Tuning an antibody against a phage repressor protein

A phenalylanine at the end of a helix stands out among the many charged side chains of this site on a repressor protein from unclassified Caudoviricetes. The binder is an antibody Fv. All structures and binding outcomes here come from computed predictions of the interface, not from measurements.

Target: MGFKERFTQLRKELGLTQEQLAEKLGMGYTRTAISAWEVGRNEPSNSDTVKIAEFFGVSTDYLLGKTDIRNIEDEFKTIYSKEIEGLTEEEIKEALEFYKVIKNRRKKEK

Starting design: VH: QVQLTESGPGLVAPSQSLSITCTVSGFPYTYPAVHWVRQPPGKGLEWLVVIWGARNNEYNSALKSRLSISKDNSKSQVFLKMNSLQTDDTAMYYCARQGDGAYWGQGTTLTVSS VL: DIELTQSPATLSVTPGDSVSLSCRASQSVSSYLHWYQQKSHESPRLLIKYASTLASGIPSRFSGSGSGTDFTLSINSVETEDFGMYFCQQDRGNNYTFGGGTKLEIK

Co-folded model of the target and the binder:
Amino acid sequence: MGFKERFTQLRKELGLTQEQLAEKLGMGYTRTAISAWEVGRNEPSNSDTVKIAEFFGVSTDYLLGKTDIRNIEDEFKTIYSKEIEGLTEEEIKEALEFYKVIKNRRKKEK
Amino acid sequence: QVQLTESGPGLVAPSQSLSITCTVSGFPYTYPAVHWVRQPPGKGLEWLVVIWGARNNEYNSALKSRLSISKDNSKSQVFLKMNSLQTDDTAMYYCARQGDGAYWGQGTTLTVSS
Amino acid sequence: DIELTQSPATLSVTPGDSVSLSCRASQSVSSYLHWYQQKSHESPRLLIKYASTLASGIPSRFSGSGSGTDFTLSINSVETEDFGMYFCQQDRGNNYTFGGGTKLEIK
Repeated sequence: MGFKERFTQLRKELGLTQEQLAEKLGMGYTRTAISAWEVGRNEPSNSDTVKIAEFFGVSTDYLLGKTDIRNIEDEFKTIYSKEIEGLTEEEIKEALEFYKVIKNRRKKEK
Repeated sequence: QVQLTESGPGLVAPSQSLSITCTVSGFPYTYPAVHWVRQPPGKGLEWLVVIWGARNNEYNSALKSRLSISKDNSKSQVFLKMNSLQTDDTAMYYCARQGDGAYWGQGTTLTVSS
Repeated sequence: DIELTQSPATLSVTPGDSVSLSCRASQSVSSYLHWYQQKSHESPRLLIKYASTLASGIPSRFSGSGSGTDFTLSINSVETEDFGMYFCQQDRGNNYTFGGGTKLEIK
């Protein structure tokens, strides 16, 4: 539901041990830190959350449990799955780019 | 059901560049971590490269100067480029999803011949 | 780079035999050693992950053991569909490497 469950799920989906994930995240990350996040003993910093989200290719909102949808591409495809049936790949790409523009405009207005 | 499908040029002349595409379908996410692996005819497997998430690529060090990898999440595609092809680059090229290794493509054959 | 040396190169057996395939790493890979099967004209198929964990959908006649530098894939009572190539692969280091393979063939 929250960070620790989603973080653990994402790591396991990629087939990485905690040690391997720490190495992939780079300098400043240890297996011990990963373990502490997964059991809920510690919380990641804002900068850690951003770096983790980038590594897994998910939004920070997904990682923090604020949405069940991992990224804007999946959001678009989930919401408009019926509307994009039968469209060409180029038509879907154009619709997604328009969707991204709308989503970015709404973020700025907040 | 998850499927990975490679597509590429088939036959390329020496010194040219390879560009091949891995298309991922049936995966519940538009965001796979993907490897490229090649296999020369009658020989073993050689890992080439992995792309993680947004930016974290890792390359076979012997081939790094000739390789690049990128992806387009909107099309669920991963792209491999290899420059300066020679005849010993002739091989089957596979993409495979990072993880439990159960998701390999069928491969696409590249022949480098003058 | 970590080199993986597989032995034997070829193993000729009769269905029903039990066999062991060896993979030796040039330096410790801890348990980060995986086994693949590849049949003629097919893509590789994961059998064992992290030295000893059976992959989903793989028959229990397959098993793996070892850690560090010495690893073994065992097939209890070889079946006709088991003939083909077997590769070990490590992902402890940054360069992922495969062994040269063992061909399991009918005697």

Numbering runs sequentially along each chain, without an antibody scheme. Binder residues are marked heavy or light, and all others belong to the target. In the starting model, heavy W52 lies against that phenylalanine, F55, and against L14, L16 and K24, while the light chain meets the stretch from G15 to K24. Each mutant is made from, and compared with, the best design so far.

Does heavy A54N leave affinity intact?

Result: No, predicted affinity drops sharply. This CDR-H2 alanine only grazes E54, yet the mutant cannot be placed reliably on the target. So faint a contact does not explain the loss.

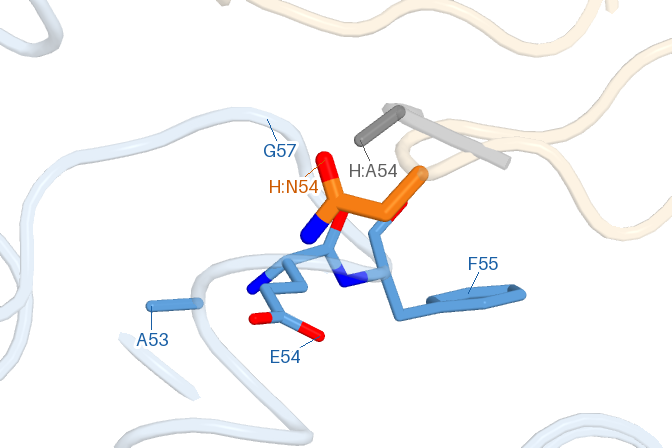
Heavy A54N near target E54 and F55, with the old side chain gray, the new one orange and target residues blue. These views use one predicted model apiece and draw its polar contacts as dashes; some don't hold up in repeat predictions, and the text doesn't count them.

Briefly, what do heavy T30P and heavy G53S do to binding?

Result: They greatly impair predicted binding. Heavy T30 in CDR-H1 brushes D74, and heavy G53 in CDR-H2 hydrogen-bonds to F55, backbone to backbone. The mutant has no dependable pose. Both changes restrict backbone freedom, so either might distort its loop.

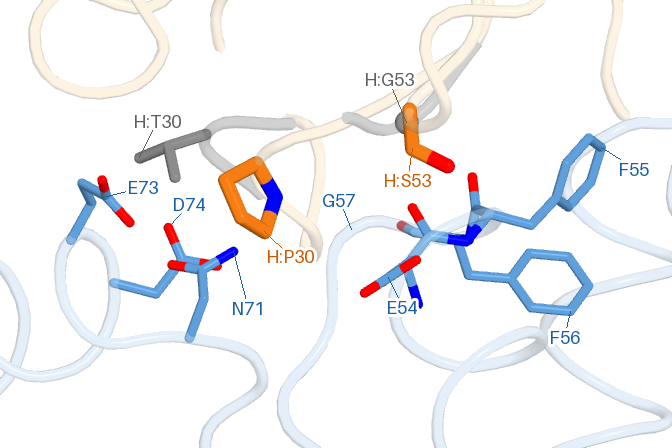
Heavy T30P and G53S with target F55, G57 and D74.

Are heavy T30K and heavy G99S tolerated without loss of affinity?

Result: No, much of the predicted affinity is lost. Heavy T30 only skims D74, as heavy G99 in CDR-H3 does L14 and G15. No convincing complex forms with the larger residues, and neither can be singled out.

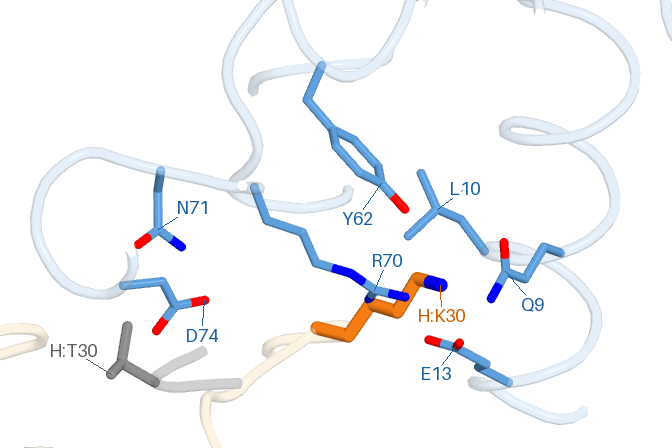
Heavy T30K with target E13, N71 and D74.

Is binding tighter or looser after heavy G99R and light D91T?

Result: Far looser, as modelled, with no settled pose. Arginine adds bulk beside L14 and G15, while threonine replaces a CDR-L3 aspartate that hydrogen-bonds to Q20 through both side chain and backbone. Crowding or lost bonding could be responsible.

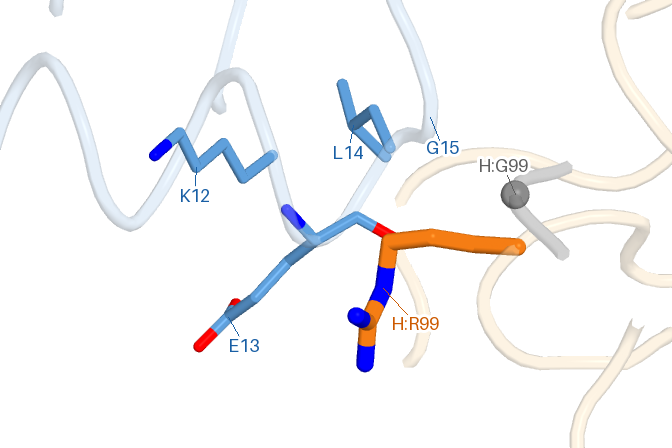
Heavy G99R with target E13, L14 and G15.

Is the binder improved by heavy G53S and light N94D?

Result: It appears not; predicted binding worsens greatly. Heavy G53 bonds to the F55 backbone, and light N94 in CDR-L3 just reaches K24. Aspartate could in principle pair with that lysine, but no reliable pose emerges, and the two effects cannot be separated.

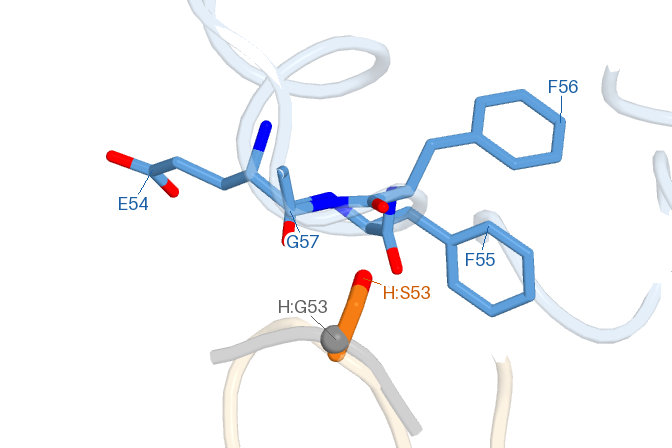
Heavy G53S with target E54, F55 and F56.

Do heavy N56D and light Y32S leave affinity intact?

Result: No, computed affinity falls steeply, and the placement becomes uncertain. Heavy N56 in CDR-H2 rests on F55, where a charge may be unwelcome. Light Y32 in CDR-L1 hydrogen-bonds to T17 and E19 and lies against T17 and Q20, a reach serine probably cannot match.

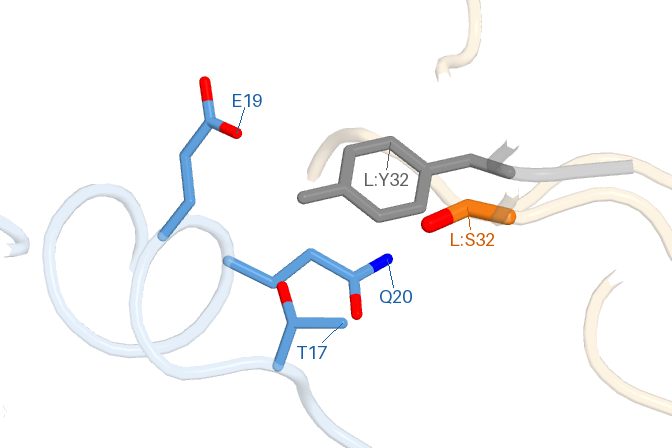
Light Y32S with target T17, E19 and Q20.

In short, how do heavy Y29W and light Y32L affect binding?

Result: They severely impair modelled binding, leaving no trustworthy pose. Tryptophan enlarges a CDR-H1 ring that leans on E13. Leucine lacks the hydroxyl that light Y32 offers T17 and E19, a plausible cost, although that change is not tested alone.

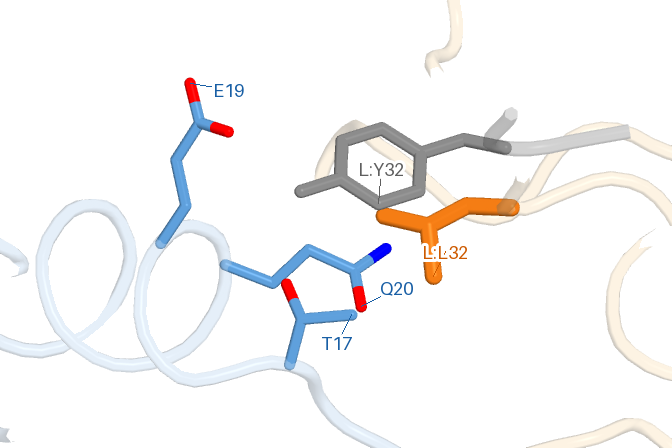
Light Y32L with target T17, E19 and Q20.

Is heavy G99V tolerated without loss of affinity?

Result: No, the predicted loss is large. Glycine hardly touches L14 and G15, yet valine alone leaves the antibody without a clear placement. Together with the serine and arginine mutants, this suggests that the loop needs glycine's small size or flexibility.

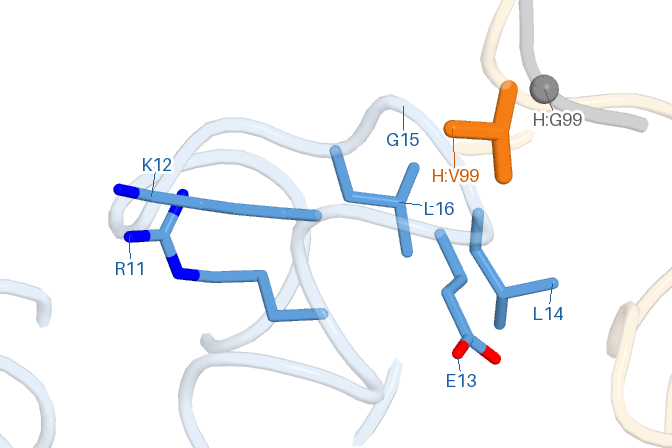
Heavy G99V with target E13, L14 and G15.

Tighter or looser binding after heavy Q98E and heavy G101R?

Result: Much looser, by prediction. In CDR-H3, heavy Q98 brushes E13, L14 and L16, while heavy G101 makes no lasting contact. A new glutamate might repel E13, but the mutant gives no dependable structure, and the arginine could also be responsible.

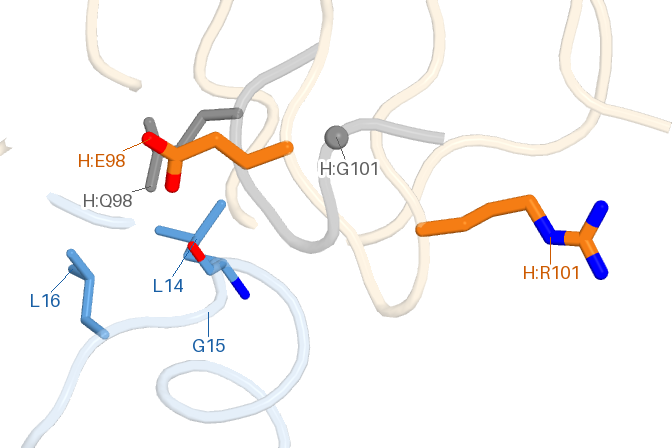
Heavy Q98E and G101R with target L14, G15 and L16.

Is the binder improved by light R92Y?

Result: Apparently not; computed binding is far worse. This CDR-L3 arginine forms salt bridges with E19 and E23. With neutral tyrosine the complex is poorly defined, suggesting that this acidic helix face favors a positive partner.

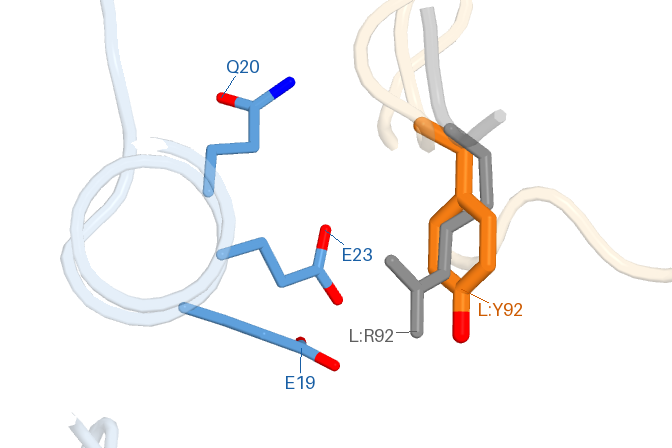
Light R92Y with target E19, Q20 and E23.

Does heavy G53N leave affinity intact?

Result: Predicted affinity actually increases. Glycine's backbone bond to F55 gives way to a hydrogen bond from asparagine to the E54 backbone. The gain comes even though heavy W52 leaves L14 and light D91 loses its backbone bond to Q20. Glycine is evidently dispensable here, and an amide may reach backbone groups that the shorter serine cannot. This mutant replaces the starting design as the best design so far.

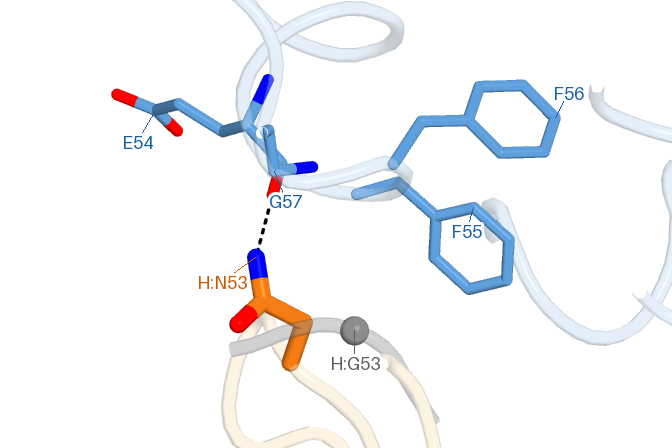
Heavy G53N with target E54, F55 and F56.

Briefly, what does heavy Y29D do to binding?

Result: It strongly impairs predicted binding. Heavy Y29 has no persistent contact in the best design so far, so lost contacts do not explain why the mutant finds no secure pose. Repulsion from nearby acids such as E73 is one possibility.

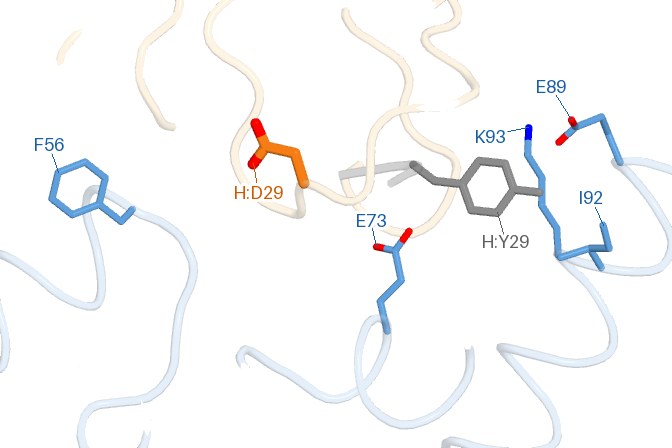
Heavy Y29D with target F56, E73 and E89.

Are heavy E58D and heavy G101T tolerated without loss of affinity?

Result: Yes, and predicted affinity even improves. Shortening heavy E58 in CDR-H2 reduces its packing and salt bridge with K24 to a faint touch, and heavy 101 has no steady contact before or after. Elsewhere, heavy N53 settles against F55, heavy A54 meets E54, and heavy R55 hydrogen-bonds to the K24 backbone, while heavy W52 leaves L16. The benefit may be indirect, through a better seated CDR-H2, and cannot be assigned to either change. Both are carried forward with heavy G53N.

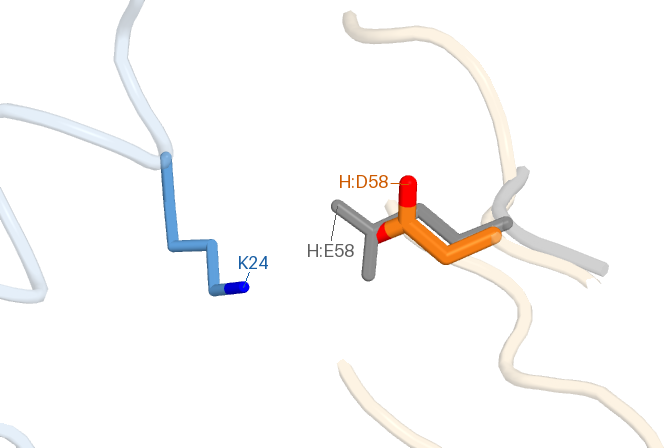
Heavy E58D with target K24.

Is binding tighter or looser after heavy N56Y and heavy Q98L?

Result: Far looser, as predicted. Heavy N56 now has no stable contact, and tyrosine adds packing against F55. However, leucine cannot form the hydrogen bond from heavy Q98 to the L14 backbone and merely grazes G15. The antibody shifts: heavy W52 regains L16 and heavy R97 bonds to the K12 backbone, but heavy P32 leaves L14, and heavy W52 and N53 leave F55. These losses seem to outweigh the gains.

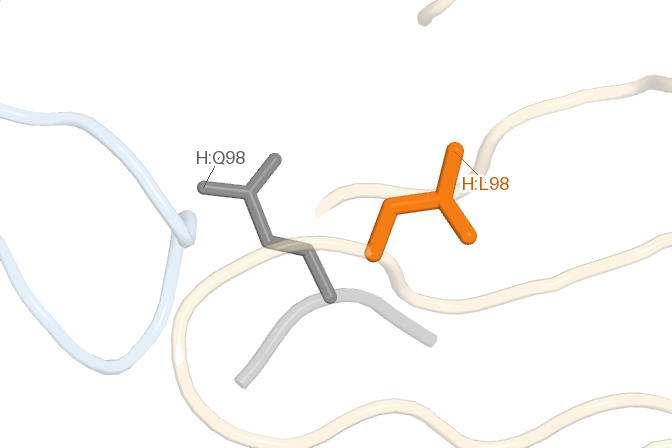
A close-up of heavy Q98L.

Is the binder improved by heavy T30P and heavy N53S?

Result: It appears not; modelled binding worsens sharply. By now heavy T30 lies against G57 and hydrogen-bonds to its backbone and to D74, none of which proline retains. Heavy N53 bonds to and rests on F55, whereas serine bonds to the L14 backbone in a shifted pose. Heavy P32, A54 and R55 also lose contacts with L14, E54 and the K24 backbone, respectively. Either change could drive the shift.

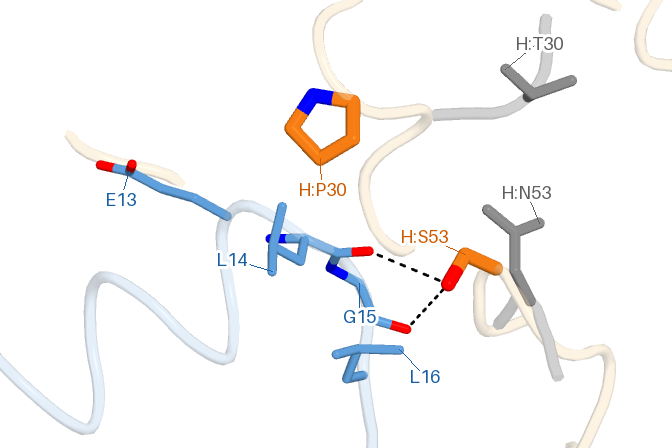
Heavy T30P and N53S with target E13, L14 and G15.

Do heavy P32I and light R92G leave affinity intact?

Result: No, predicted affinity drops a long way, with no reliable pose. Heavy P32 in CDR-H1 nestles against L14 and F56, where isoleucine may fit poorly. Glycine removes the salt bridge from light R92 to E19, echoing light R92Y, though the blame here may be shared.

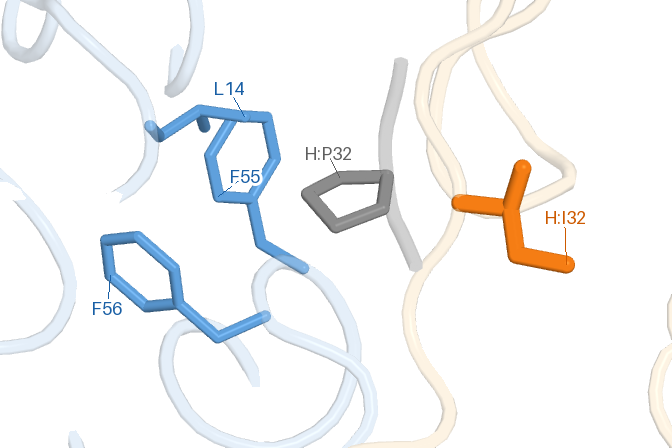
Heavy P32I with target L14, F55 and F56.

In short, how does heavy N56Y alone affect binding?

Result: It impairs predicted binding. Tyrosine lies against K51, E54 and F55, where asparagine has no steady partner, but the antibody moves. Heavy W52 gains L16, heavy N53 bonds to the E54 backbone and heavy S74 meets K77, while heavy P32 leaves L14, heavy A54 leaves E54 and heavy R55 loses its K24 backbone bond. The ring seems to displace a better arrangement. The larger loss when heavy Q98L accompanies it suggests that the glutamine matters too.

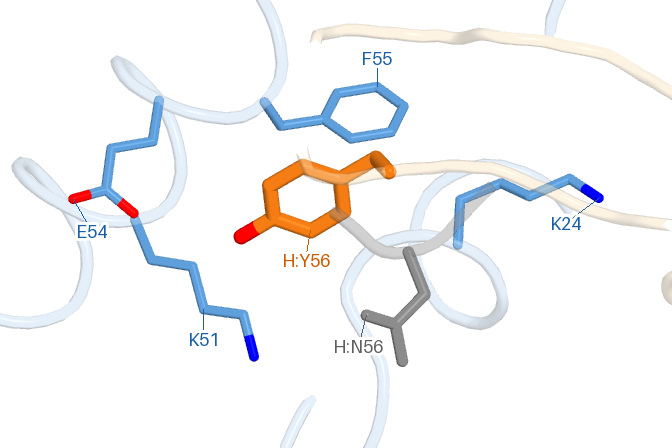
Heavy N56Y with target K51, E54 and F55.

The best design overall carries heavy G53N, E58D and G101T. It is predicted to bind far better than the start, with moderate confidence in its modelled interface.

Final design: VH: QVQLTESGPGLVAPSQSLSITCTVSGFPYTYPAVHWVRQPPGKGLEWLVVIWNARNNDYNSALKSRLSISKDNSKSQVFLKMNSLQTDDTAMYYCARQGDTAYWGQGTTLTVSS VL: DIELTQSPATLSVTPGDSVSLSCRASQSVSSYLHWYQQKSHESPRLLIKYASTLASGIPSRFSGSGSGTDFTLSINSVETEDFGMYFCQQDRGNNYTFGGGTKLEIK

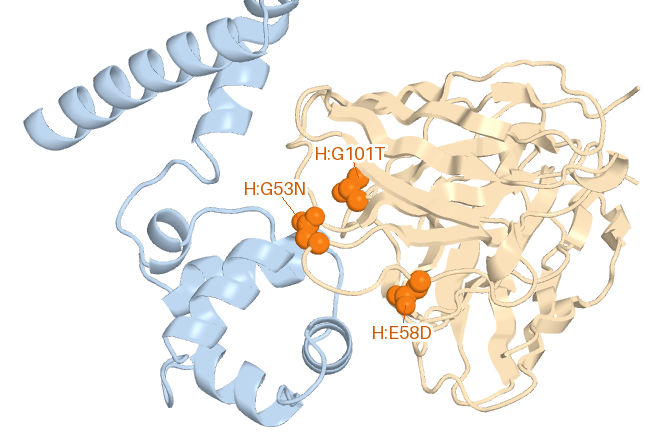
The final complex, with the target pale blue, the binder pale orange and side chains that differ from the start as orange spheres.

The predictions favor a binder that covers the hydrophobic residues L14, F55 and F56 and hydrogen-bonds to the exposed backbone around them. Heavy Y31, P32 and W52 supply rings for packing. Polar heavy T30, N53, R55 and Q98 bond to the backbones of G57, F55, K24 and L14, respectively, with the amide at heavy 53 the only gain shown in isolation. Aspartate at heavy 58 and threonine at heavy 101 are favored as a pair.

On the light chain, the models favor tyrosines at 32 and 50 around T17, a hydrogen-bond partner for Q20 at 91, and a positive side chain at 92 facing E19. They argue against removing that charge, replacing glycine at heavy 99, or introducing asparagine at heavy 54 or aspartate at heavy 29. They also disfavor tyrosine at heavy 56, where added packing comes with lost contacts elsewhere.